# Mutations in a nanobody designed against a glycine cleavage system repressor

The target is the glycine cleavage system transcriptional repressor from Halieaceae.

Target sequence: MQKAIVVSFIAEDRPGIVERLAAVVAEHGGNWEDARLSQLGGKFAGLALVNLPIAAEAALRDAIAGLAEEAIDCTVTDAGEMPAQQGELLTLALVGPDRPGIIHEVTRALRGAGLNLSRLESTVKSAPMSAEPLFHATLEARAPAATDRTTLEQELDRIAEAMGLEIDLLQRD

Starting nanobody, numbered sequentially rather than by an antibody scheme: QVQLQESGGGLVQPGGSLRLSCAASGTTRPRGYLGWYRQAPGKERELVASINRRDETKYAESVEGRFTISRDNVKNTLYLQMNSLKPEDTAMYYCRDILYDSWGQGTQVTVSS

Structure prediction before any mutation:
């Protein structure tokens, strides 16, 4: 009998964090599957999907919690139901003058347009002659299955204009 | 993916004019967020002018009133009209797609008597 859990973690960036977590998972019969991990702001953090025997779950959860003694802060949750593969996966590019609240406003507008965000990467880039730094982001989102691409582009243009941003829908190739 | 090719640079006397062109190829682009940048020897690359998807333009203070950015969406071409050129405008000029952070190879502009 197998089940899946999601392990989230964060630590100060240092060698061996993934090795240590992977060792704990392997020692308890877990299989490290999908993961999204990143180094950012002096930290290393992420999510890992782990499949394991139900009989091993309690011991694995205890071992993961024990990583706090090594300054690796973990949270374990049961994996959700298998996601439905509905709607087109879209990639959006966005740029605009950096300002507080831009992520909140952008994600709220995208949610109101029916886009289900699955990944966001952002950075602030300095422009040598600009008075303001630029906020850049790349987002992956699923649009509802009935969404027409032309209609979506028009909605993204309205969002972009209202918020003073440039948003483009990347071409699939 | 997107390829940008600048043209129209050259040698010109102070007070003269040049028109730079940047042809975009590789993919069809609906109204991009585009810009011209320049780099003089020993200096960092700087923004000269930009135009966003709504045709709103911005210019560096050093060129405002003398340079005009424009585009032709049918030809998929970005332009920079440079008037009243000064020796300090001497630089390699680059076209950039700002949203995708793509650069052309550059075209040299030299203003000298």
């Amino acid at each position: 009998m197998q089940k899946a859990i999601v392990v989230s973690f964060i630590a100060e960036d240092r060698p061996g964090i993934v090795e240590r977590l992977a060792a704990v998972v392997a020692e308890h019969g877990g299989n490290w599957e999908d993961a999204r991990l990143s180094q950012l702001g002096g930290k290393f953090a992420g999510l890992a999907l782990v499949n394991l025997p139900i009989a091993a779950e309690a011991a694995l959860r205890d071992a993961i919690a024990g990583l706090a003694e090594e300054a690796i802060d973990c949270t374990v949750t049961d994996a959700g139901e298998m996601p439905a593969q509905q709607g087109e996966l879209l990639t959006l590019a966005l740029v605009g003058p950096d300002r507080p609240g831009i992520i909140h406003e952008v994600t709220r507008a995208l949610r109101g347009a029916g886009l289900n965000l699955s990944r966001l990467e952002s950075t602030v880039k300095s422009a040598p002659m600009s008075a303001e730094p630029l906020f850049h982001a790349t987002l992956e989102a699923r649009a509802p299955a009935a969404t027409d691409r032309t209609t979506l582009e028009q909605e993204l243009d309205r969002i972009a204009e209202a918020m003073g941003l440039e948003i483009d829908l990347l071409q699939r190739d | 993916q997107v390829q940008l090719q600048e043209s129209g640079g050259g040698l010109v006397q102070p007070g003269g004019s040049l028109r730079l062109s940047c042809a975009a190829s590789g993919t069809t682009r609906p109204r991009g967020y585009l810009g011209w940048y320049r780099q003089a020897p020993g200096k960092e690359r700087e923004l000269v002018a930009s135009i966003n998807r709504r045709d709103e333009t911005k210019y560096a203070e050093s060129v405002e009133g003398r340079f005009t950015i424009s585009r032709d969406n049918v030809k998929n071409t970005l332009y920079l009209q440079m008037n009243s050129l000064k020796p300090e405008d001497t630089a390699m000029y680059y076209c950039r797609d700002i949203l995708y952070d793509s650069w052309g190879q550059g075209t040299q502009v030299t203003v000298s008597s």

All structures and binding effects described here are computed, and none is measured.

(1) The Pro30His/Tyr33Arg/Arg54Tyr/Tyr100Phe mutant will presumably bind more weakly than the starting design. In the starting binder, Tyr33 lies against target Val95 and Glu166, Arg54 forms a salt bridge with Glu166, and Tyr100 hydrogen-bonds to target Asp168. Pro30 has no stable contact. The mutations remove the charge at 54 and the hydroxyl at 100, but the mutant cannot be placed reliably on the target, and no single cause stands out.

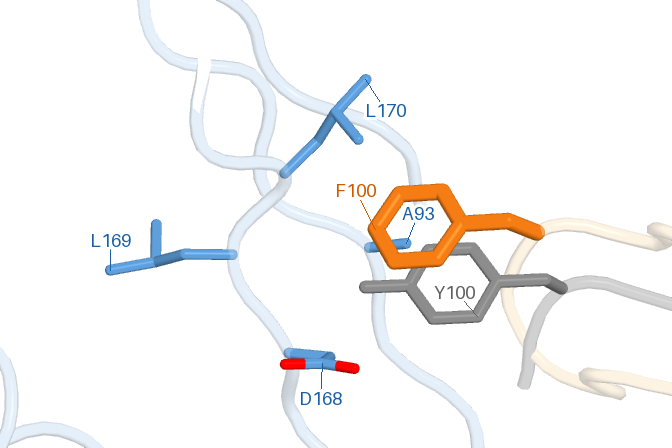
Tyr100Phe, with the old side chain in gray, the new one in orange, and target Ala93, Asp168, Leu169 and Leu170 in blue. Dashes in these pictures mark polar contacts in a single prediction; the text counts only contacts that most of the models share.

(2) Against the starting design, Pro30Phe/Tyr33His/Arg53Tyr/Asp101Asn likely loses on predicted binding. Binder Arg53 in CDR2 originally pairs with target Asp157 and Asp168, and binder Asp101 in CDR3 with target Lys125. Neutral replacements cannot form these salt bridges, which may contribute, although the bound position is uncertain and the two CDR1 mutations may also matter. The starting design is retained.

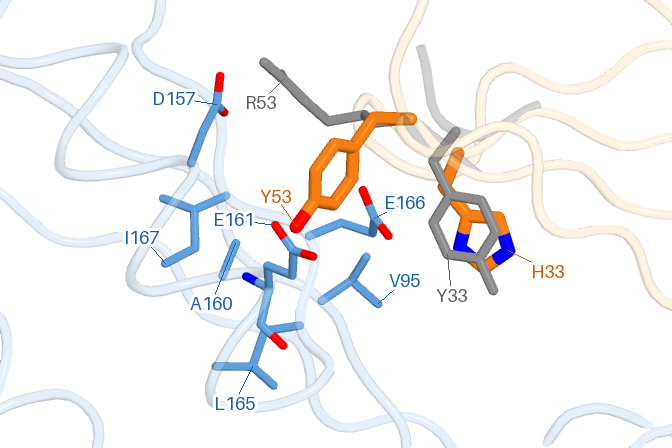
Arg53Tyr and Tyr33His, laid onto the earlier pose, with target Val95, Asp157, Glu166 and Ile167.

(3) Given Thr27Lys/Arg54Gly/Ile98Tyr/Asp101Glu, binding is expected to improve on the starting design. Binder Ile98 only grazes target Leu134 and His136, whereas Tyr98 rests against Val95, Pro128 and Leu134, a nonpolar patch suited to a broad ring. Binder Glu101 keeps the salt bridge to Lys125 and also reaches His136. Binder Lys27 brushes target residues 168 to 170, while Gly54 gives up the arginine's contacts with Glu161 and Glu166. The binder shifts, and its Arg29 engages Glu166 as Asn52 lets go. Better packing at 98 is a plausible contributor, but its effect is not isolated. All four mutations are carried forward.

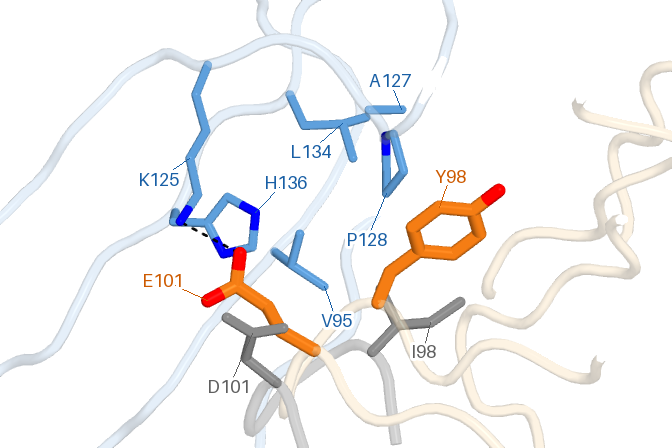
Ile98Tyr and Asp101Glu with target Val95, Lys125, Pro128, Leu134 and His136.

(4) Tyr33Arg is computed to bind far more weakly than the best design so far, mutant 3. There, binder Tyr33 covers target Val95, Gly96, Pro97 and Leu134, hydrogen-bonds to Glu132, and makes a backbone hydrogen bond to Glu166. No dependable complex emerges with arginine. A flexible, charged side chain probably substitutes poorly for a ring on this largely nonpolar surface, even with acidic residues nearby.

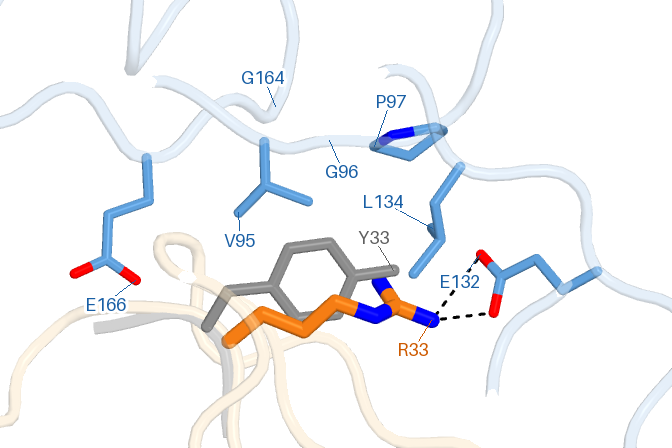
Tyr33Arg with target Val95, Gly96, Pro97, Glu132, Leu134 and Glu166.

(5) The Tyr98Arg mutant is predicted to show much weaker binding than mutant 3. It removes the binder ring that sits on target Val95, Pro128 and Leu134, and its own placement is unresolved. Both isoleucine and tyrosine allow a defined complex, which suggests that this site needs nonpolar bulk and accommodates a charge badly.

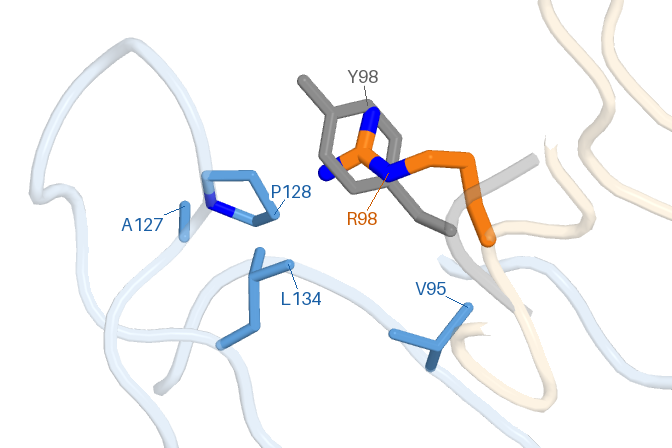
Tyr98Arg with target Val95, Ala127, Pro128 and Leu134.

(6) Against mutant 3, Lys27Ala/Tyr33Phe/Gly54Phe/Leu99Thr loses heavily on predicted binding. Binder Leu99 normally nestles among target Ala93, Leu94, Val95, Glu166 and Asp168, and the smaller, more polar threonine may fill that space poorly. The mutant also drops the light contacts of Lys27, removes the hydroxyl at 33 and adds bulk at 54, where glycine has no stable contact. Without a reliable structure, these effects cannot be separated.

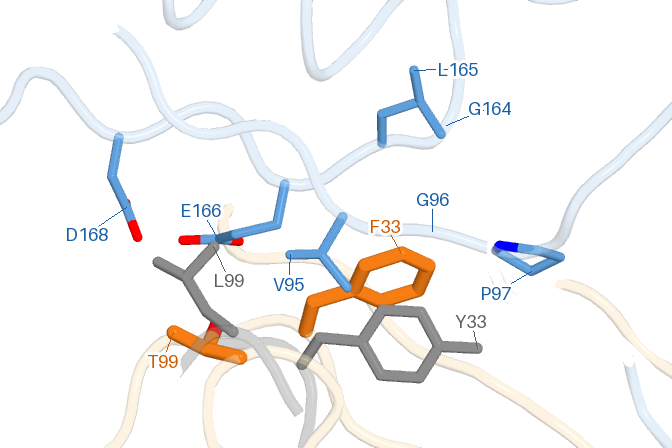
Tyr33Phe and Leu99Thr with target Val95, Gly96, Pro97, Glu166 and Asp168.

(7) With Gly54Asp/Tyr98Asn, the expected binding is diminished relative to mutant 3. The bound position is again unclear. At binder position 98, a short polar side chain probably cannot replace the ring's packing against target Val95, Pro128 and Leu134. Asp54 may also be unfavorable, since it puts a negative charge at a position that originally contacted two target glutamates.

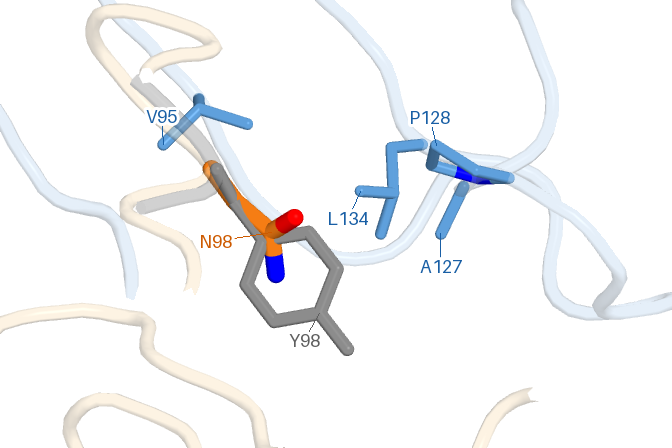
Tyr98Asn with target Val95, Ala127, Pro128 and Leu134.

(8) For Arg29Ser/Arg31Ala/Asn52His/Leu99His, the computed result is much weaker binding than mutant 3. In that design, binder Arg29 pairs with target Glu166, Arg31 pairs with Asp157 and Glu161, and Asn52 skims Gly164. The mutant removes two positive charges facing an acidic surface and replaces the well-packed Leu99 with a polar ring. Any of the mutations could contribute, and there is no trustworthy complex to distinguish them.

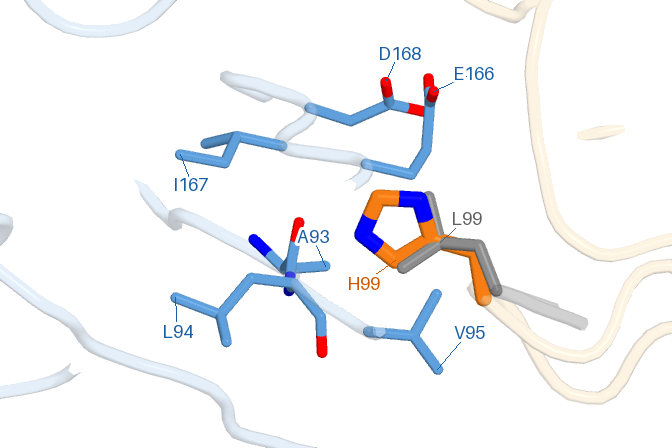
Leu99His with target Ala93, Leu94, Val95, Glu166 and Asp168.

(9) The Thr28His mutant is predicted to bind more strongly than mutant 3. Neither threonine nor histidine at this CDR1 position holds a persistent contact with the target, so the contacts do not explain the gain. His28 is carried forward, and mutant 9 becomes the best design so far.

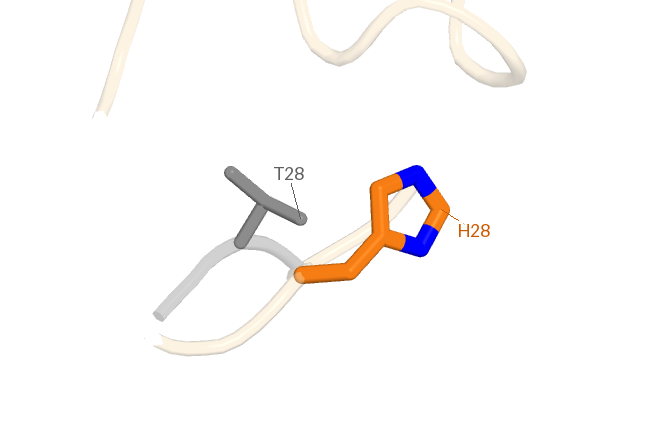
Thr28His, with no target residue close enough to be drawn.

(10) Against mutant 9, Pro30Ser likely loses on modelled binding. Binder position 30 has no lasting target contact with either side chain, but the neighboring Arg29 ceases to lie against target Asp168. Proline restricts the backbone, so it may help hold CDR1 in a useful shape. Pro30 is retained.

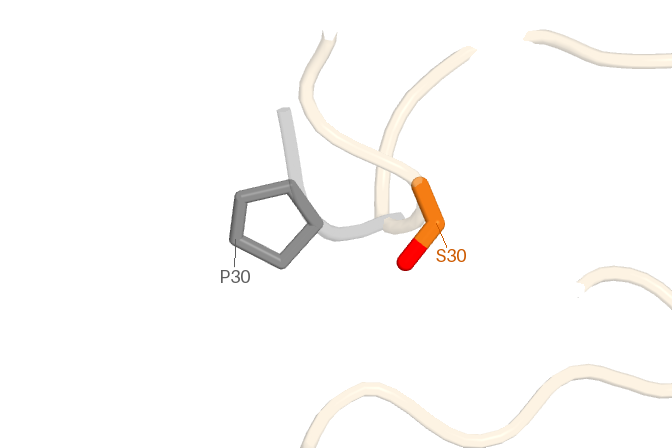
Pro30Ser, with no target residue near enough to be shown.

(11) Given Arg31Ser/Arg53Glu, binding is expected to fall far below that of mutant 9. There, both binder arginines pair with target Glu161, and Arg53 also pairs with Asp157 and lies along Ala160 and Leu165. In the mutant, Ser31 only grazes target Glu166, and Glu53 brings a like charge close to that same residue. The binder shifts, gaining contacts with Pro128 and Met129 but losing the salt bridges of its Lys27 and Arg29. Charge reversal beside an acidic surface is a plausible cause, although it is not tested alone.

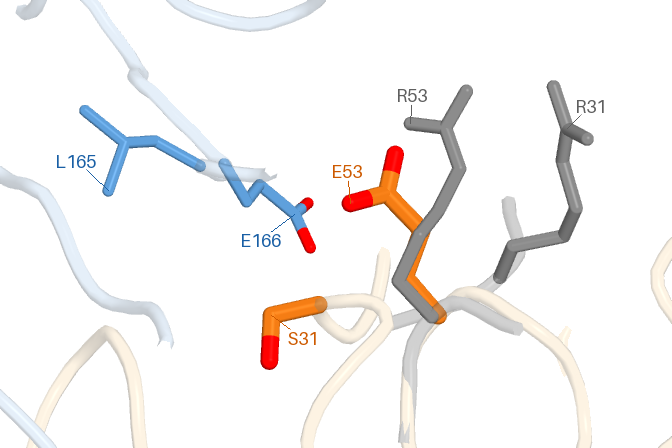
Arg53Glu and Arg31Ser, with the old binder laid onto the new pose, beside target Leu165 and Glu166.

(12) Arg31Pro/Arg53Lys/Tyr100Phe/Glu101Gly is computed to bind far more weakly than mutant 9. Binder Lys53 keeps a salt bridge to target Glu161, but Pro31 cannot. In CDR3, Phe100 rests on target Leu170 and lacks the hydroxyl for the hydrogen bond to Asp168, while Gly101 loses both Lys125 and His136. The binder moves, and its Arg29 switches from Glu166 to Asp157. The combined loss of polar contacts probably outweighs the new ones.

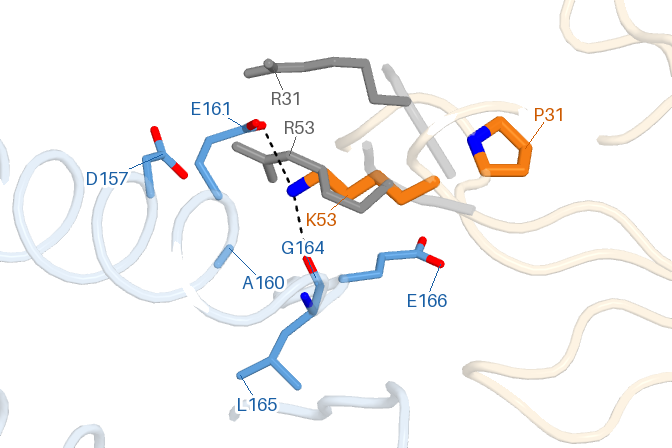
Arg53Lys and Arg31Pro with target Asp157, Ala160, Glu161, Leu165 and Glu166.

(13) The Tyr33Phe/Lys58Thr mutant is expected to show stronger binding than mutant 9. Both mutations remove a link to target Glu132, a hydrogen bond from Tyr33 and a salt bridge from Lys58. Binder Phe33 still covers Val95, Gly96 and Pro97, contacts Leu134 and keeps the backbone hydrogen bond to Glu166, while Thr58 has no stable partner. Elsewhere, binder Glu56 gains a salt bridge to target Arg99, and binder Lys27 loses its bonds to Asp168 and Leu169. Neither mutation can be credited alone, but the hydroxyl at 33 appears dispensable, which points to the other mutations as the likelier problem in mutant 6. Both are carried forward.

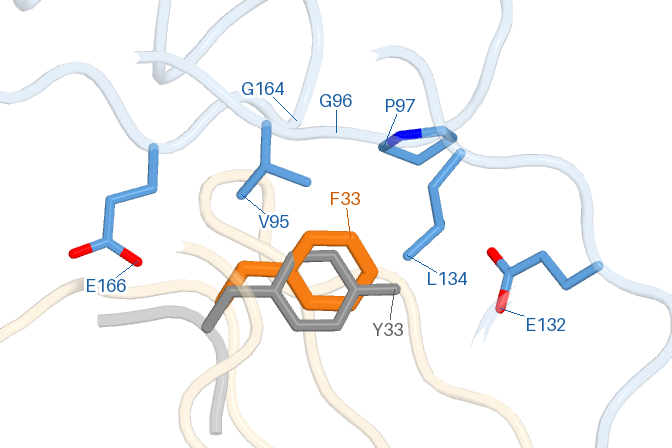
Tyr33Phe with target Val95, Gly96, Pro97, Glu132, Leu134 and Glu166.

(14) Against the best design so far, mutant 13, Arg29Trp/Arg31Lys loses by a wide margin on predicted binding. Binder Arg29 lies against target Asp168, whereas Trp29 finds no stable contact. Binder Lys31 stays positive but exchanges the salt bridge to Glu161 for a backbone hydrogen bond to Glu166. Binder Gly32 gains such a bond too, and Phe33 loses its own, suggesting that CDR1 settles less favorably along the target strand.

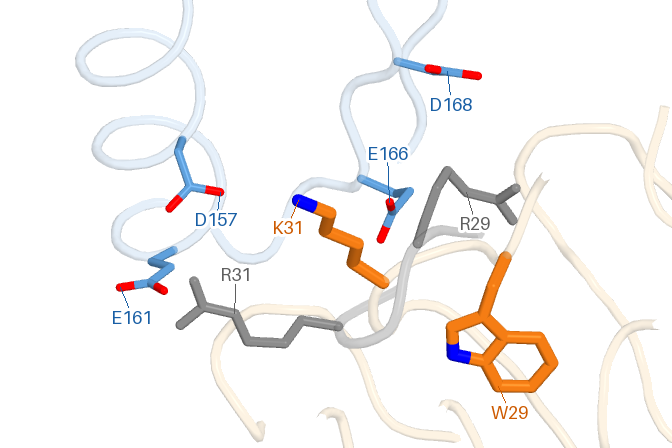
Arg29Trp and Arg31Lys with target Asp157, Glu161, Glu166 and Asp168.

(15) Given Arg31Ile, the expected binding is greatly improved over mutant 13. Binder Ile31 gives up the salt bridge to target Glu161 and only brushes Glu166. However, binder His28 and Arg29 both gain backbone hydrogen bonds to target Asp168, and His28 settles against Leu170. The benefit therefore seems indirect, with isoleucine perhaps favoring a loop shape that fits this strand. Losing Arg31 need not itself explain mutants 8, 11, 12 and 14, which all carry other mutations. Ile31 is kept.

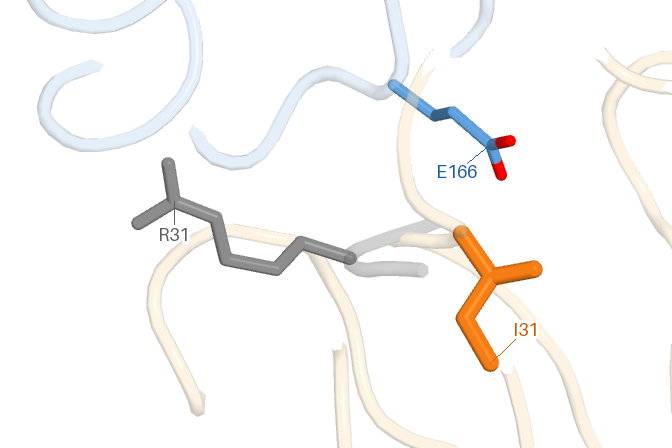
Arg31Ile, with the old binder laid onto the new pose, beside target Glu166.

Mutant 15 is the best design overall, with a confidently modelled interface and far better predicted binding than the start. It carries Thr27Lys, Thr28His, Arg31Ile, Tyr33Phe, Arg54Gly, Lys58Thr, Ile98Tyr and Asp101Glu.

Final sequence: QVQLQESGGGLVQPGGSLRLSCAASGKHRPIGFLGWYRQAPGKERELVASINRGDETTYAESVEGRFTISRDNVKNTLYLQMNSLKPEDTAMYYCRDYLYESWGQGTQVTVSS

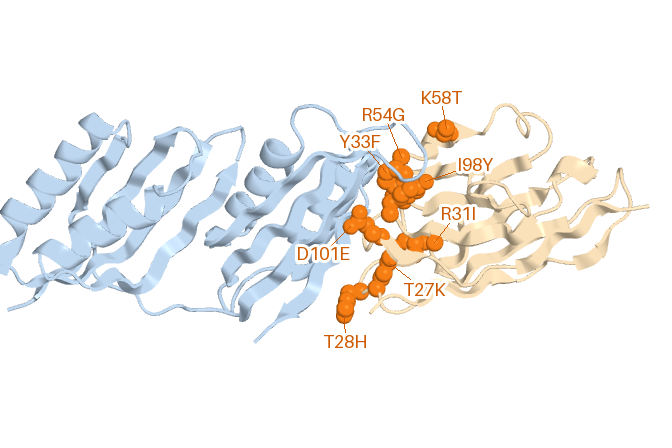
The final complex, with the target in pale blue, the binder in pale orange and the side chains that differ from the start as orange spheres.

The predictions favor a binder that covers the nonpolar surface around target Val95, with aromatic rings at binder positions 33 and 98 and leucine at 99. Around this core, they favor complementary polar groups: binder Lys27, Arg29 and Arg53 facing target Glu166, Glu153/Asp157 and Glu161, respectively, binder Glu56 and Glu101 facing target Arg99 and Lys125, and binder Tyr100 hydrogen-bonding to Asp168. These pairings and Leu99 are supported by modelled contacts and, at most, combined mutations. In CDR1, single mutations support His28, Pro30 and Ile31, in a loop whose backbone bonds to target Glu166 and Asp168.

The clearest choices to avoid are arginine at 33 or 98 and serine at 30. Combined mutations also argue against polar residues at 99, asparagine at 98, an acid at 53, and removing the charge at 29 or 101. Not every salt bridge needs preserving, since the favored design gives up those at binder positions 31, 54 and 58.